Side-chain edits in a nanobody against an Acetobacter cell surface protein

The target, an Acetobacter cell surface protein or one domain of it: MEGRMIPSSFLASRLGFSQVPLEEPAMAIPHALFVFLIESYLRSQPFHEEAYLRSNPDVAEALRAGHIPSAKEHYVTQGYWEERDGACPPFCEDWYLSQNPDVAVAVMQGECPSGAAHYTLYGRREGRCPCPELAPLYAAWQAVSAPAPQRAN

The starting nanobody: EVQLVESGGGVVQPGGSLRLSCAASGFTFSDSEMYWYRQAAGIERELIAVINSKGNTMYVDSVKGRFTISRDNSENTMYLQMNSLRAEDTGLYYCAAEIEEVPGYYPHYWGQGTLVTVSS

The two are predicted to dock like this:
Amino acid sequence: MEGRMIPSSFLASRLGFSQVPLEEPAMAIPHALFVFLIESYLRSQPFHEEAYLRSNPDVAEALRAGHIPSAKEHYVTQGYWEERDGACPPFCEDWYLSQNPDVAVAVMQGECPSGAAHYTLYGRREGRCPCPELAPLYAAWQAVSAPAPQRAN
Amino acid sequence: EVQLVESGGGVVQPGGSLRLSCAASGFTFSDSEMYWYRQAAGIERELIAVINSKGNTMYVDSVKGRFTISRDNSENTMYLQMNSLRAEDTGLYYCAAEIEEVPGYYPHYWGQGTLVTVSS
């Protein structure tokens, strides 16, 4: 589905504005609208069903039993928010360490067992990119959001 | 073929200790990075400890100093020694392994979990 979007004036009115907000540094939006926007984005993205099901055997069983409508729908409505593995490009250890010298030093010194362990415990929340394929996406998000505090270990 | 079987869970009073075991088969255990996760009711599974093939470890802050992950490569077994247990440590404890399935792809394989209940 190409180029189908509601008018910006309709969206502004639903948020309580008469026009596109001009000098607002931030705005409040209903939680339901936030979730709708995120889910809409996720549905528009490629989804690696086989990898997701391999990484999530409980989801694979629920799908076989008819308890969920699809793996992608589970990911969009639940798995994304649970930070489930398998839907994104694979984590790339060597690249991650090359982009995060603080983590690489911690791994070399035996203070951290791997870049993957660091990513799971800290790096994901800090906005550290797990693979080169996602680097443009992460750069775009960093341009519009405040960076999180970071730790190597 | 890959099998991870947790054991050692049970009921214990606050301040007590338990030792969990994870018996592994179907892969080269000595080359693997191994993990303990836990899941409390109403909360998502969280990584609590990891140990790599060289024996280097890392812990989530809430268990640091109280829990010790270890491995015995001759027995294909990983352990979690849990001391000074608290009510908030109650949950289902899973072991996990990263195993290369195809070149460049390392999915987690999971055990069924063992229940730990800390109650007075």
């Amino acid at each position: 589905m190409e180029g189908r979007m509601i008018p910006s004036s309709f969206l502004a009115s639903r948020l309580g504005f008469s026009q596109v907000p001009l000098e607002e540094p931030a705005m409040a939006i209903p939680h339901a609208l936030f979730v709708f926007l995120i889910e809409s984005y996720l549905r528009s993205q490629p989804f690696h069903e086989e990898a997701y099901l391999r990484s999530n055997p409980d989801v694979a069983e629920a799908l076989r039993a008819g308890h969920i409508p699809s793996a992608k729908e589970h990911y969009v409505t639940q798995g994304y928010w649970e930070e489930r593995d398998g839907a994104c490009p694979p984590f790339c250890e060597d690249w991650y360490l090359s982009q995060n010298p603080d983590v690489a030093v911690a791994v070399m010194q035996g203070e951290c067992p791997s870049g993957a362990a660091h990513y799971t415990l800290y790096g994901r929340r800090e906005g550290r990119c797990p693979c080169p394929e996602l680097a443009p996406l992460y750069a775009a998000w960093q341009a519009v959001s405040a960076p999180a505090p970071q730790r190597a270990n | 073929e890959v099998q991870l079987v947790e054991s050692g869970g049970g009921v214990v009073q606050p301040g007590g200790s338990l030792r969990l075991s994870c018996a592994a088969s179907g892969f080269t255990f000595s080359d693997s990075e191994m993990y303990w996760y836990r899941q409390a009711a109403g909360i998502e599974r969280e990584l609590i400890a990891v140990i790599n093939s060289k024996g280097n470890t890392m812990y989530v802050d809430s268990v640091k100093g109280r829990f010790t992950i270890s491995r015995d490569n001759s027995e294909n077994t990983m352990y979690l020694q849990m001391n000074s247990l608290r009510a908030e440590d109650t949950g289902l404890y899973y072991c996990a392994a990263e195993i290369e399935e195809v070149p460049g792809y390392y999915p987690h394989y999971w055990g069924q979990g063992t229940l730990v209940t800390v109650s007075s």

The site combined helices and loops, spanning roughly target residues 51–57, 81–93 and 111–121. At the start, the nanobody's CDR2 lay against target Pro113, Ala117 and Leu121, CDR1 hydrogen-bonded to target Ser114, and CDR3 reached target Arg54 and Pro90. All structures and effects on binding here were computed, and none was measured experimentally.

Each mutant was built on and compared with the template, meaning the best design up to that point. Residues belong to the nanobody unless marked as the target's, and numbering is sequential along each chain.

1. With asparagine in place of Thr57 and valine in place of Met58, predicted affinity was compromised. Thr57 had only grazed the target, whereas Met58 had rested against target Cys112, Pro113, Leu121, Tyr122 and Asn153. A short, branched valine may not span that patch, but the mutant could not be placed reliably, and the two edits were not separated.

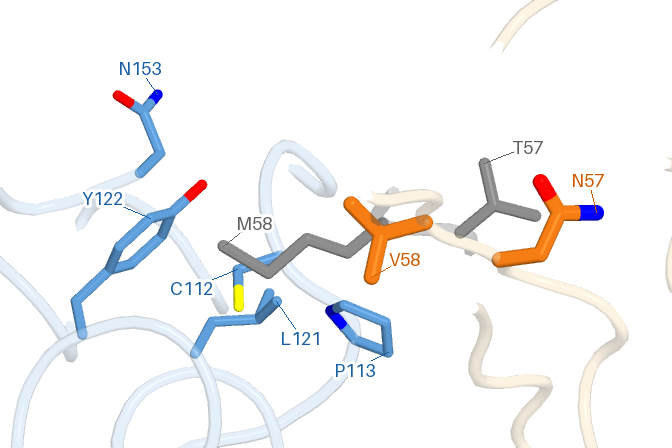
Valine at 58 and asparagine at 57 near target Cys112, Pro113 and Leu121, with old side chains gray, new ones orange and target residues blue. Here and below, any dashes link polar atoms that lie close in one sampled model; the text follows the consensus of the predictions, so the two can differ.

2. With aspartate in place of Glu33 and tyrosine in place of Met58, the modelled grip was far looser. No dependable pose emerged. One edit shortened the side chain that had hydrogen-bonded to target Ser114, and the other put a rigid ring where flexible methionine had fitted, so either could have contributed.

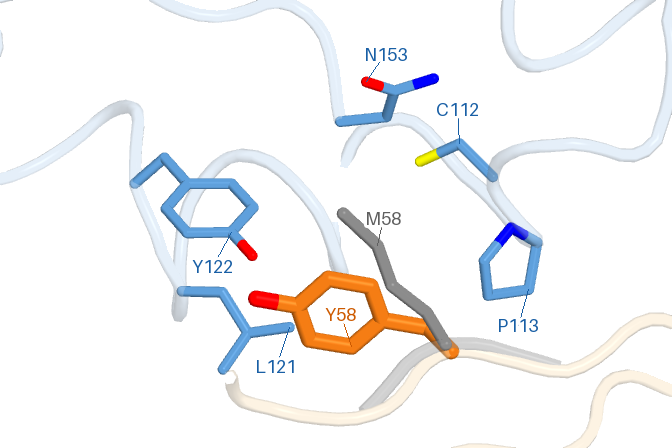
Tyrosine at 58, overlaid on the template's pose beside target Cys112, Pro113, Leu121 and Tyr122.

3. For glutamine in place of Val50 and leucine in place of Tyr59, predicted binding deteriorated sharply. Val50 had sat against target Pro113 and Ala117, while Tyr59 had merely brushed target Leu121 and Tyr122. Burying a polar amide on a nonpolar surface is a plausible cost, though there was no trustworthy pose to confirm it.

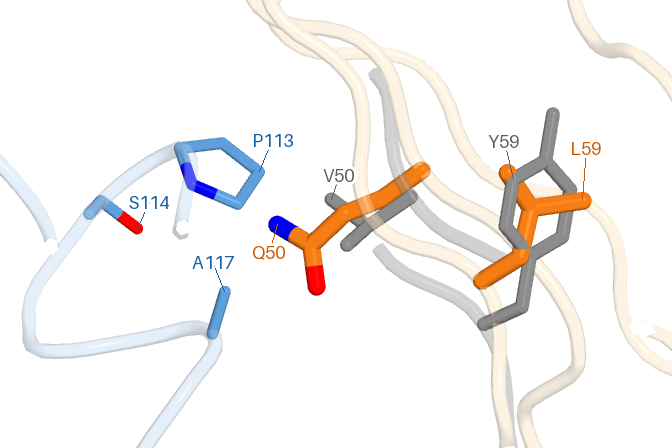
Glutamine at 50 and leucine at 59, with target Pro113, Ser114 and Ala117.

4. Benchmarked against the template, the mutant with isoleucine in place of Asn52 and valine in place of Tyr59 ranked far lower for predicted binding. Its placement was uncertain. Asn52 had both leaned on target Pro113 and hydrogen-bonded to its backbone, a bond that an isoleucine side chain cannot make.

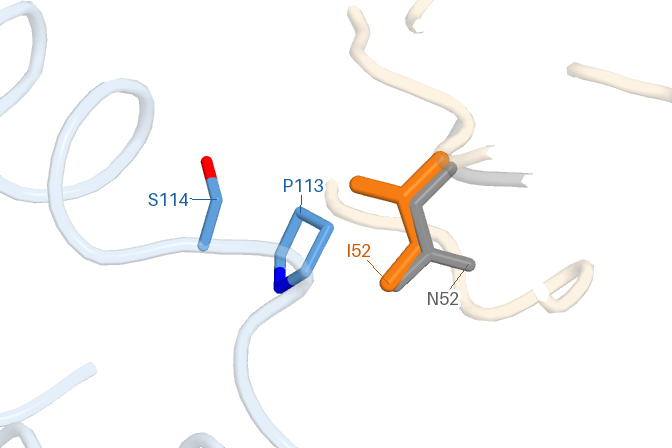
Isoleucine at 52, overlaid on the template's pose beside target Pro113 and Ser114.

5. With valine in place of Tyr59 alone, predicted affinity was essentially unaltered. Either side chain only skimmed target Leu121 and Tyr122. Elsewhere, Asp61 gained a hydrogen bond to target Tyr122, and Glu101 lost its salt bridge to target Arg54. This tolerance suggested that the previous mutant had suffered mainly from losing Asn52. The valine was not kept.

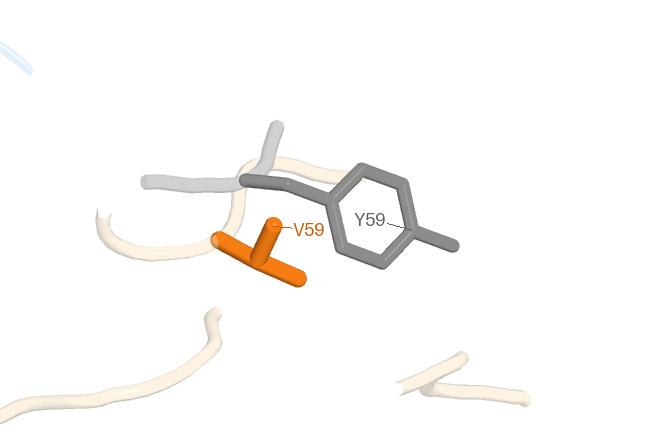
Valine at 59, with no target residue close enough to be drawn.

6. With histidine in place of Met58, the computed grip was far looser. This single edit left no convincing pose and showed that position 58 was sensitive in its own right. The patch around target Cys112, Pro113 and Leu121 probably suits a pliable, nonpolar chain better than a polar ring, which would also fit the earlier mutants carrying valine or tyrosine here.

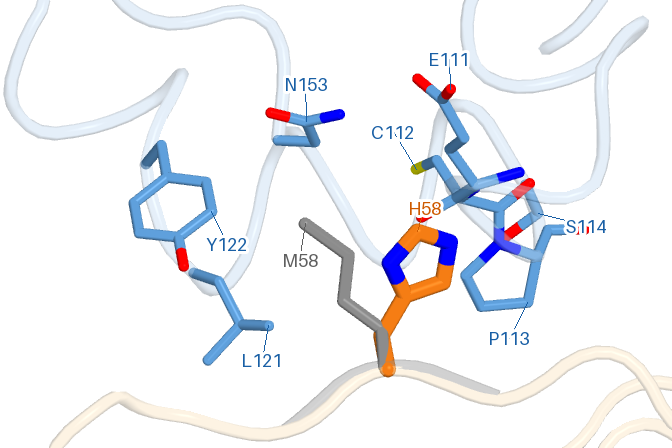
Histidine at 58, overlaid on the template's pose among target Cys112, Pro113, Leu121 and Tyr122.

7. For asparagine in place of Glu33 and leucine in place of Asn56, predicted binding deteriorated greatly. Glu33 had bonded to target Ser114, and Asn56 had lain against target Gly110 and Pro113. The edits removed a charge at one position and a polar amide at the other, but without a reliable pose neither could be singled out.

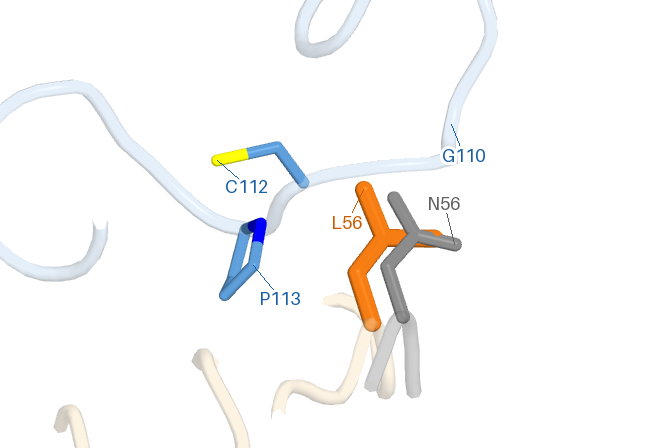
Leucine at 56, with target Gly110, Cys112 and Pro113.

8. Against the template, the mutant with serine in place of Val50 and arginine in place of Asn56 ranked far lower for predicted binding. It too lacked a credible pose. Serine would offer target Pro113 and Ala117 less nonpolar surface than valine did, and arginine might have crowded the loop at target Gly110.

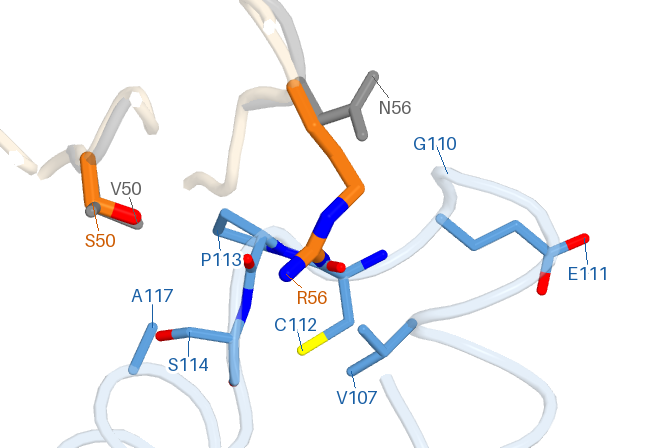
Serine at 50 and arginine at 56, overlaid on the template's pose near target Gly110, Pro113 and Ala117.

9. With aspartate in place of Glu33 alone, expected affinity was about the same. The hydrogen bond to target Ser114 disappeared and the pose shifted, bringing Tyr105 onto target Phe91 and parting Glu101 from target Arg54. The hydrogen bond therefore looked dispensable, making tyrosine at 58 the likelier problem in mutant 2. The starting design remained the template.

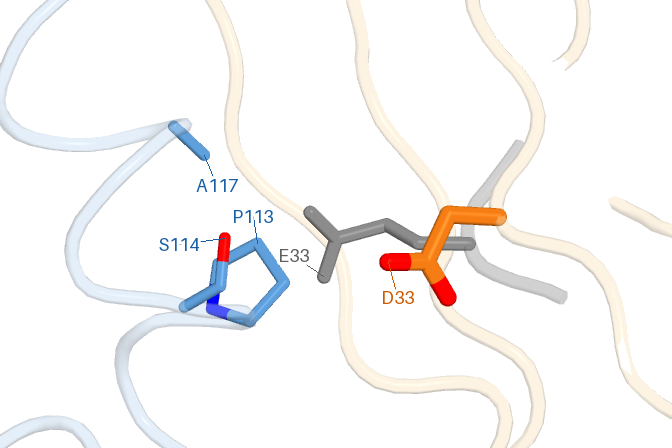
Aspartate at 33, with target Pro113, Ser114 and Ala117.

10. With arginine in place of Pro107, the modelled grip was tighter. This CDR3 proline had scarcely reached target Ser55, but arginine hydrogen-bonded to the backbone of target Gly86 and Cys88 and lay against target Gly86 and Pro90. Its long chain and hydrogen-bond donors probably suited the loop's carbonyls. The pose also shifted: Asn56 lost its packing, while Tyr35 bonded to the backbone of target Ala117, Tyr37 met target Thr120 and Glu98 met target Ala116. This mutant became the template.

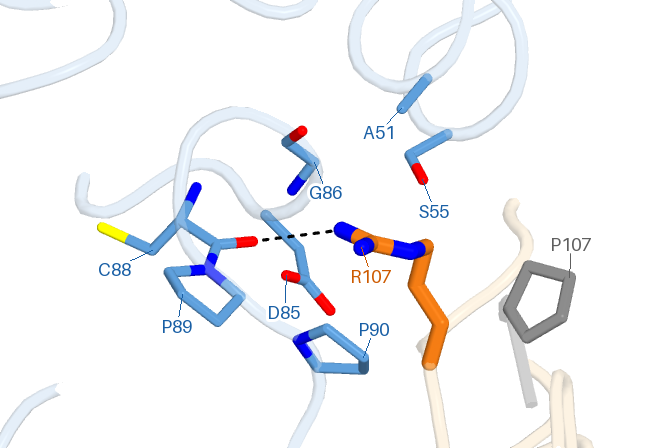
Arginine at 107, with target Ser55, Gly86, Cys88 and Pro90.

11. For valine in place of Tyr106 and glycine in place of Arg107, predicted binding deteriorated. Tyr106 had made a backbone-to-backbone hydrogen bond with target Phe91 and rested on target Glu93. Valine kept neither contact, and glycine gave up the arginine's bonds to target Gly86 and Cys88. Both losses plausibly mattered, and a salt bridge gained between Asp61 and target Arg151 did not make up for them.

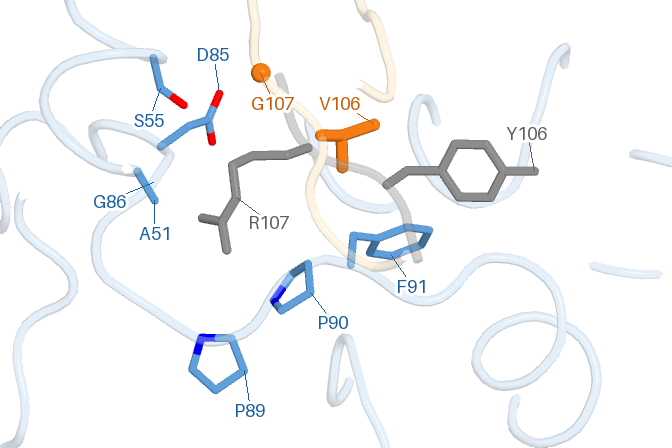
Valine at 106 and glycine at 107, with target Ser55, Gly86, Pro90 and Phe91.

12. Benchmarked against the template, the mutant with isoleucine in place of Glu101 and asparagine in place of His108 ranked about equally for predicted binding. Isoleucine settled onto target Pro90, and position 108 bonded to target Asp85 through its side chain instead of its backbone. Any gain may have been offset as Tyr35 lost its bond to target Ala117 and Glu98 left target Ala116. Neither edit was kept.

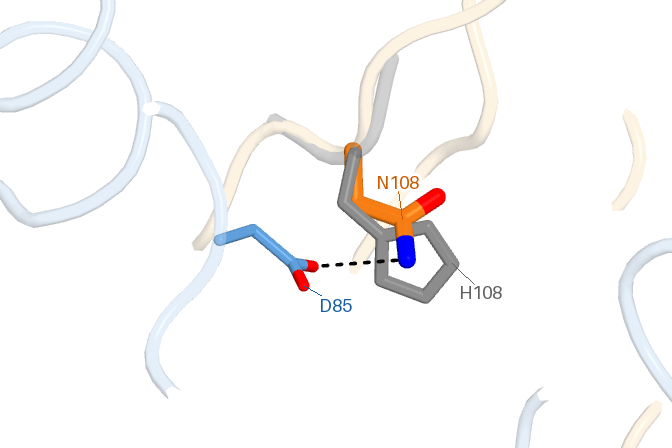
Asparagine at 108 beside target Asp85.

13. With leucine in place of Glu33 and phenylalanine in place of Tyr35, predicted affinity was severely compromised. No dependable pose was found. The edits removed the CDR1 groups that had hydrogen-bonded to target Ser114 and the backbone of target Ala117. Each bond had been lost in another mutant at little cost, so the cause may have been losing both, or placing nonpolar groups beside polar partners.

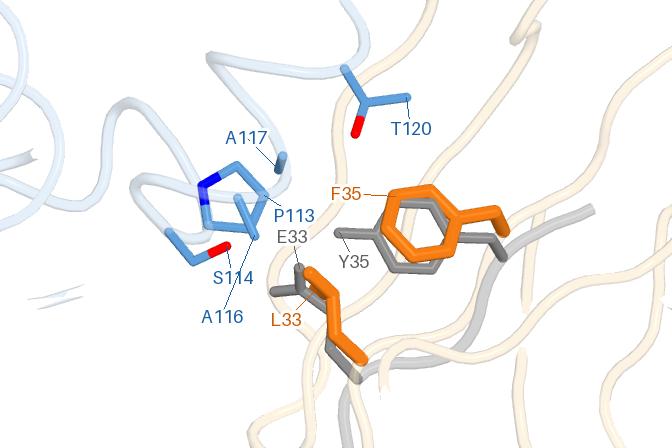
Leucine at 33 and phenylalanine at 35, with target Ser114, Ala117 and Thr120.

14. With glycine in place of Tyr35 and arginine in place of Gly104, the computed grip was looser. Glycine lost both the ring's packing and its hydrogen bond at target Ala117, while arginine only skirted target Phe91 through Asp94. A gap left by the tyrosine could explain this, as could reduced backbone freedom at 104.

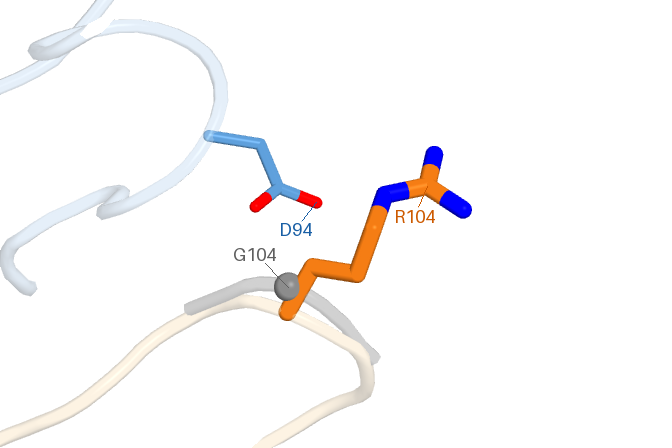
Arginine at 104 near target Asp94.

15. For glutamine in place of Thr57 and phenylalanine in place of Tyr105, predicted binding persisted largely unchanged. Position 57 stayed at the fringe of target Pro113. Phenylalanine still lay against target Pro90 and Cys92 but lost the hydrogen bond to target Glu133, suggesting that the hydroxyl contributed little. The template stayed as it was.

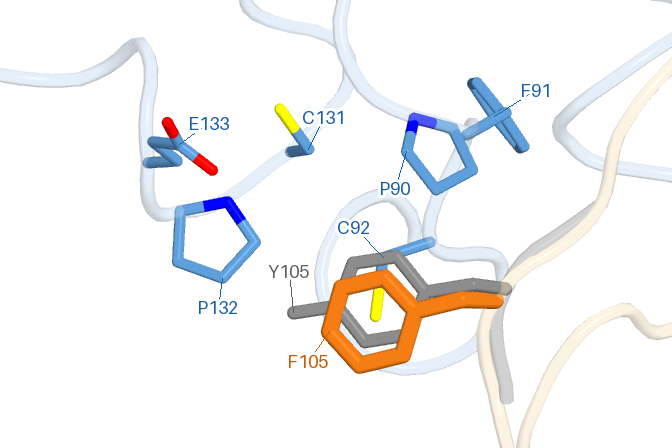
Phenylalanine at 105, with target Pro90, Cys92 and Glu133.

16. Against the template, the mutant with tyrosine in place of Arg107 and aspartate in place of His108 ranked lower for predicted binding. Tyrosine kept contact with target Pro90 but made neither of the arginine's bonds to the target backbone. Aspartate put a negative charge beside target Asp85, so repulsion may have added to the cost.

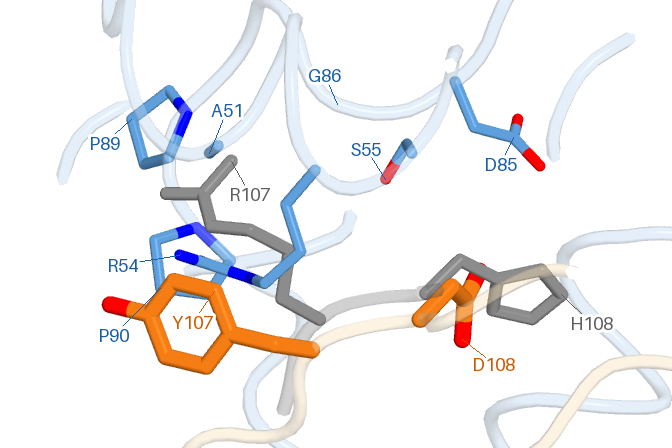
Tyrosine at 107 and aspartate at 108, with target Asp85, Gly86 and Pro90.

17. With serine in place of His108 and arginine in place of Tyr109, predicted affinity improved. Serine preserved the hydrogen bonds from its own backbone to target Ser55 and Asp85 and added one from its hydroxyl to that aspartate. Arginine lay against target Arg54, which tyrosine had hardly reached. The added bond and packing may have outweighed the closeness of two positive charges, but neither edit was tested alone. Both entered the template.

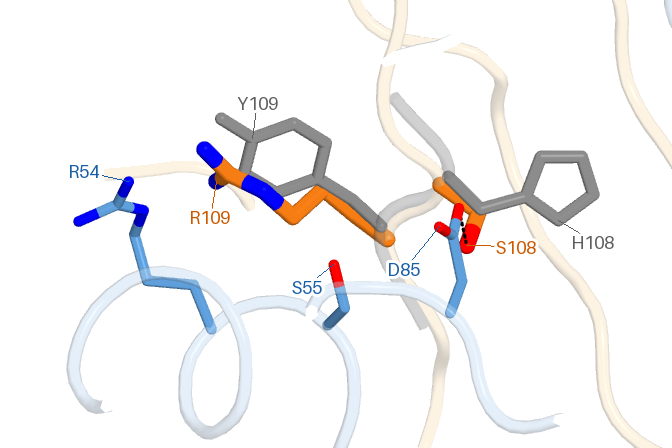
Serine at 108 and arginine at 109, with target Arg54, Ser55 and Asp85.

18. With methionine in place of Glu98 and glycine in place of Tyr105, the modelled grip was tighter. Glu98 had sat near the like charge of target Asp85, whereas neutral methionine just brushed target Phe91 and Ala116. Glycine gave up the tyrosine's packing on target Pro90 and Cys92 and its bond to target Glu133, and Gly104 lost a backbone bond to target Glu93. Relief of repulsion is a plausible reason, but the contacts, mostly losses, did not fully explain the result. Both edits were kept.

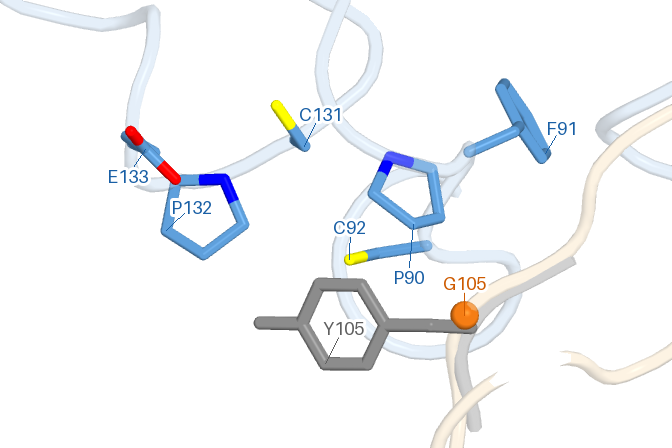
Glycine at 105, with target Pro90, Phe91, Cys92 and Glu133.

Mutant 18 was the best design overall and ranked far above the start for predicted binding. It carried Met98, Gly105, Arg107, Ser108 and Arg109, all in CDR3, and its interface was modelled with confidence.

Its sequence: EVQLVESGGGVVQPGGSLRLSCAASGFTFSDSEMYWYRQAAGIERELIAVINSKGNTMYVDSVKGRFTISRDNSENTMYLQMNSLRAEDTGLYYCAAMIEEVPGGYRSRWGQGTLVTVSS

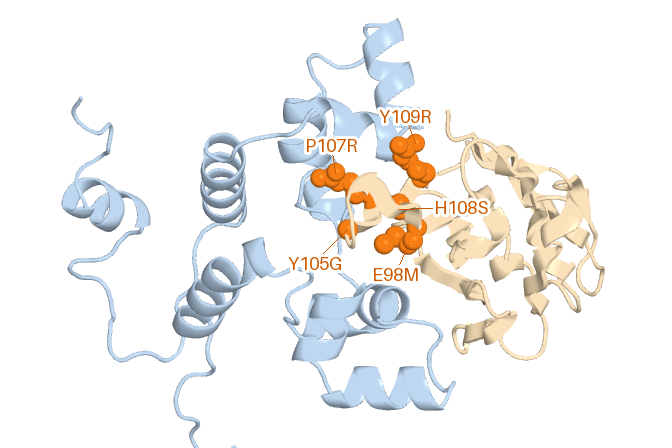
The whole final complex, with the target pale blue, the nanobody pale orange and side chains that differ from the start as orange spheres.

For this target, the predictions favored holding two neighboring surfaces. Around target Pro113, Ala117 and Leu121, they favored compact, nonpolar Val50, flexible Met58, and an amide at 52 able to bond to the target backbone. The case was firmest for Met58, since positions 50 and 52 were changed only in pairs. Positions 33 and 35 were best left as glutamate and tyrosine, though aspartate was tolerated at 33, as was valine at the peripheral position 59.

Along target Asp85 to Phe91, the predictions favored a backbone hydrogen bond from Tyr106, a long hydrogen-bond donor at 107, and a small hydroxyl at 108 together with arginine at 109. Of the retained edits, only Arg107 earned its place alone. A ring at 105 was unnecessary when 98 was methionine. The predictions argued against acidic side chains near target Asp85, polar replacements at 50, rings at 58, and making both 33 and 35 nonpolar.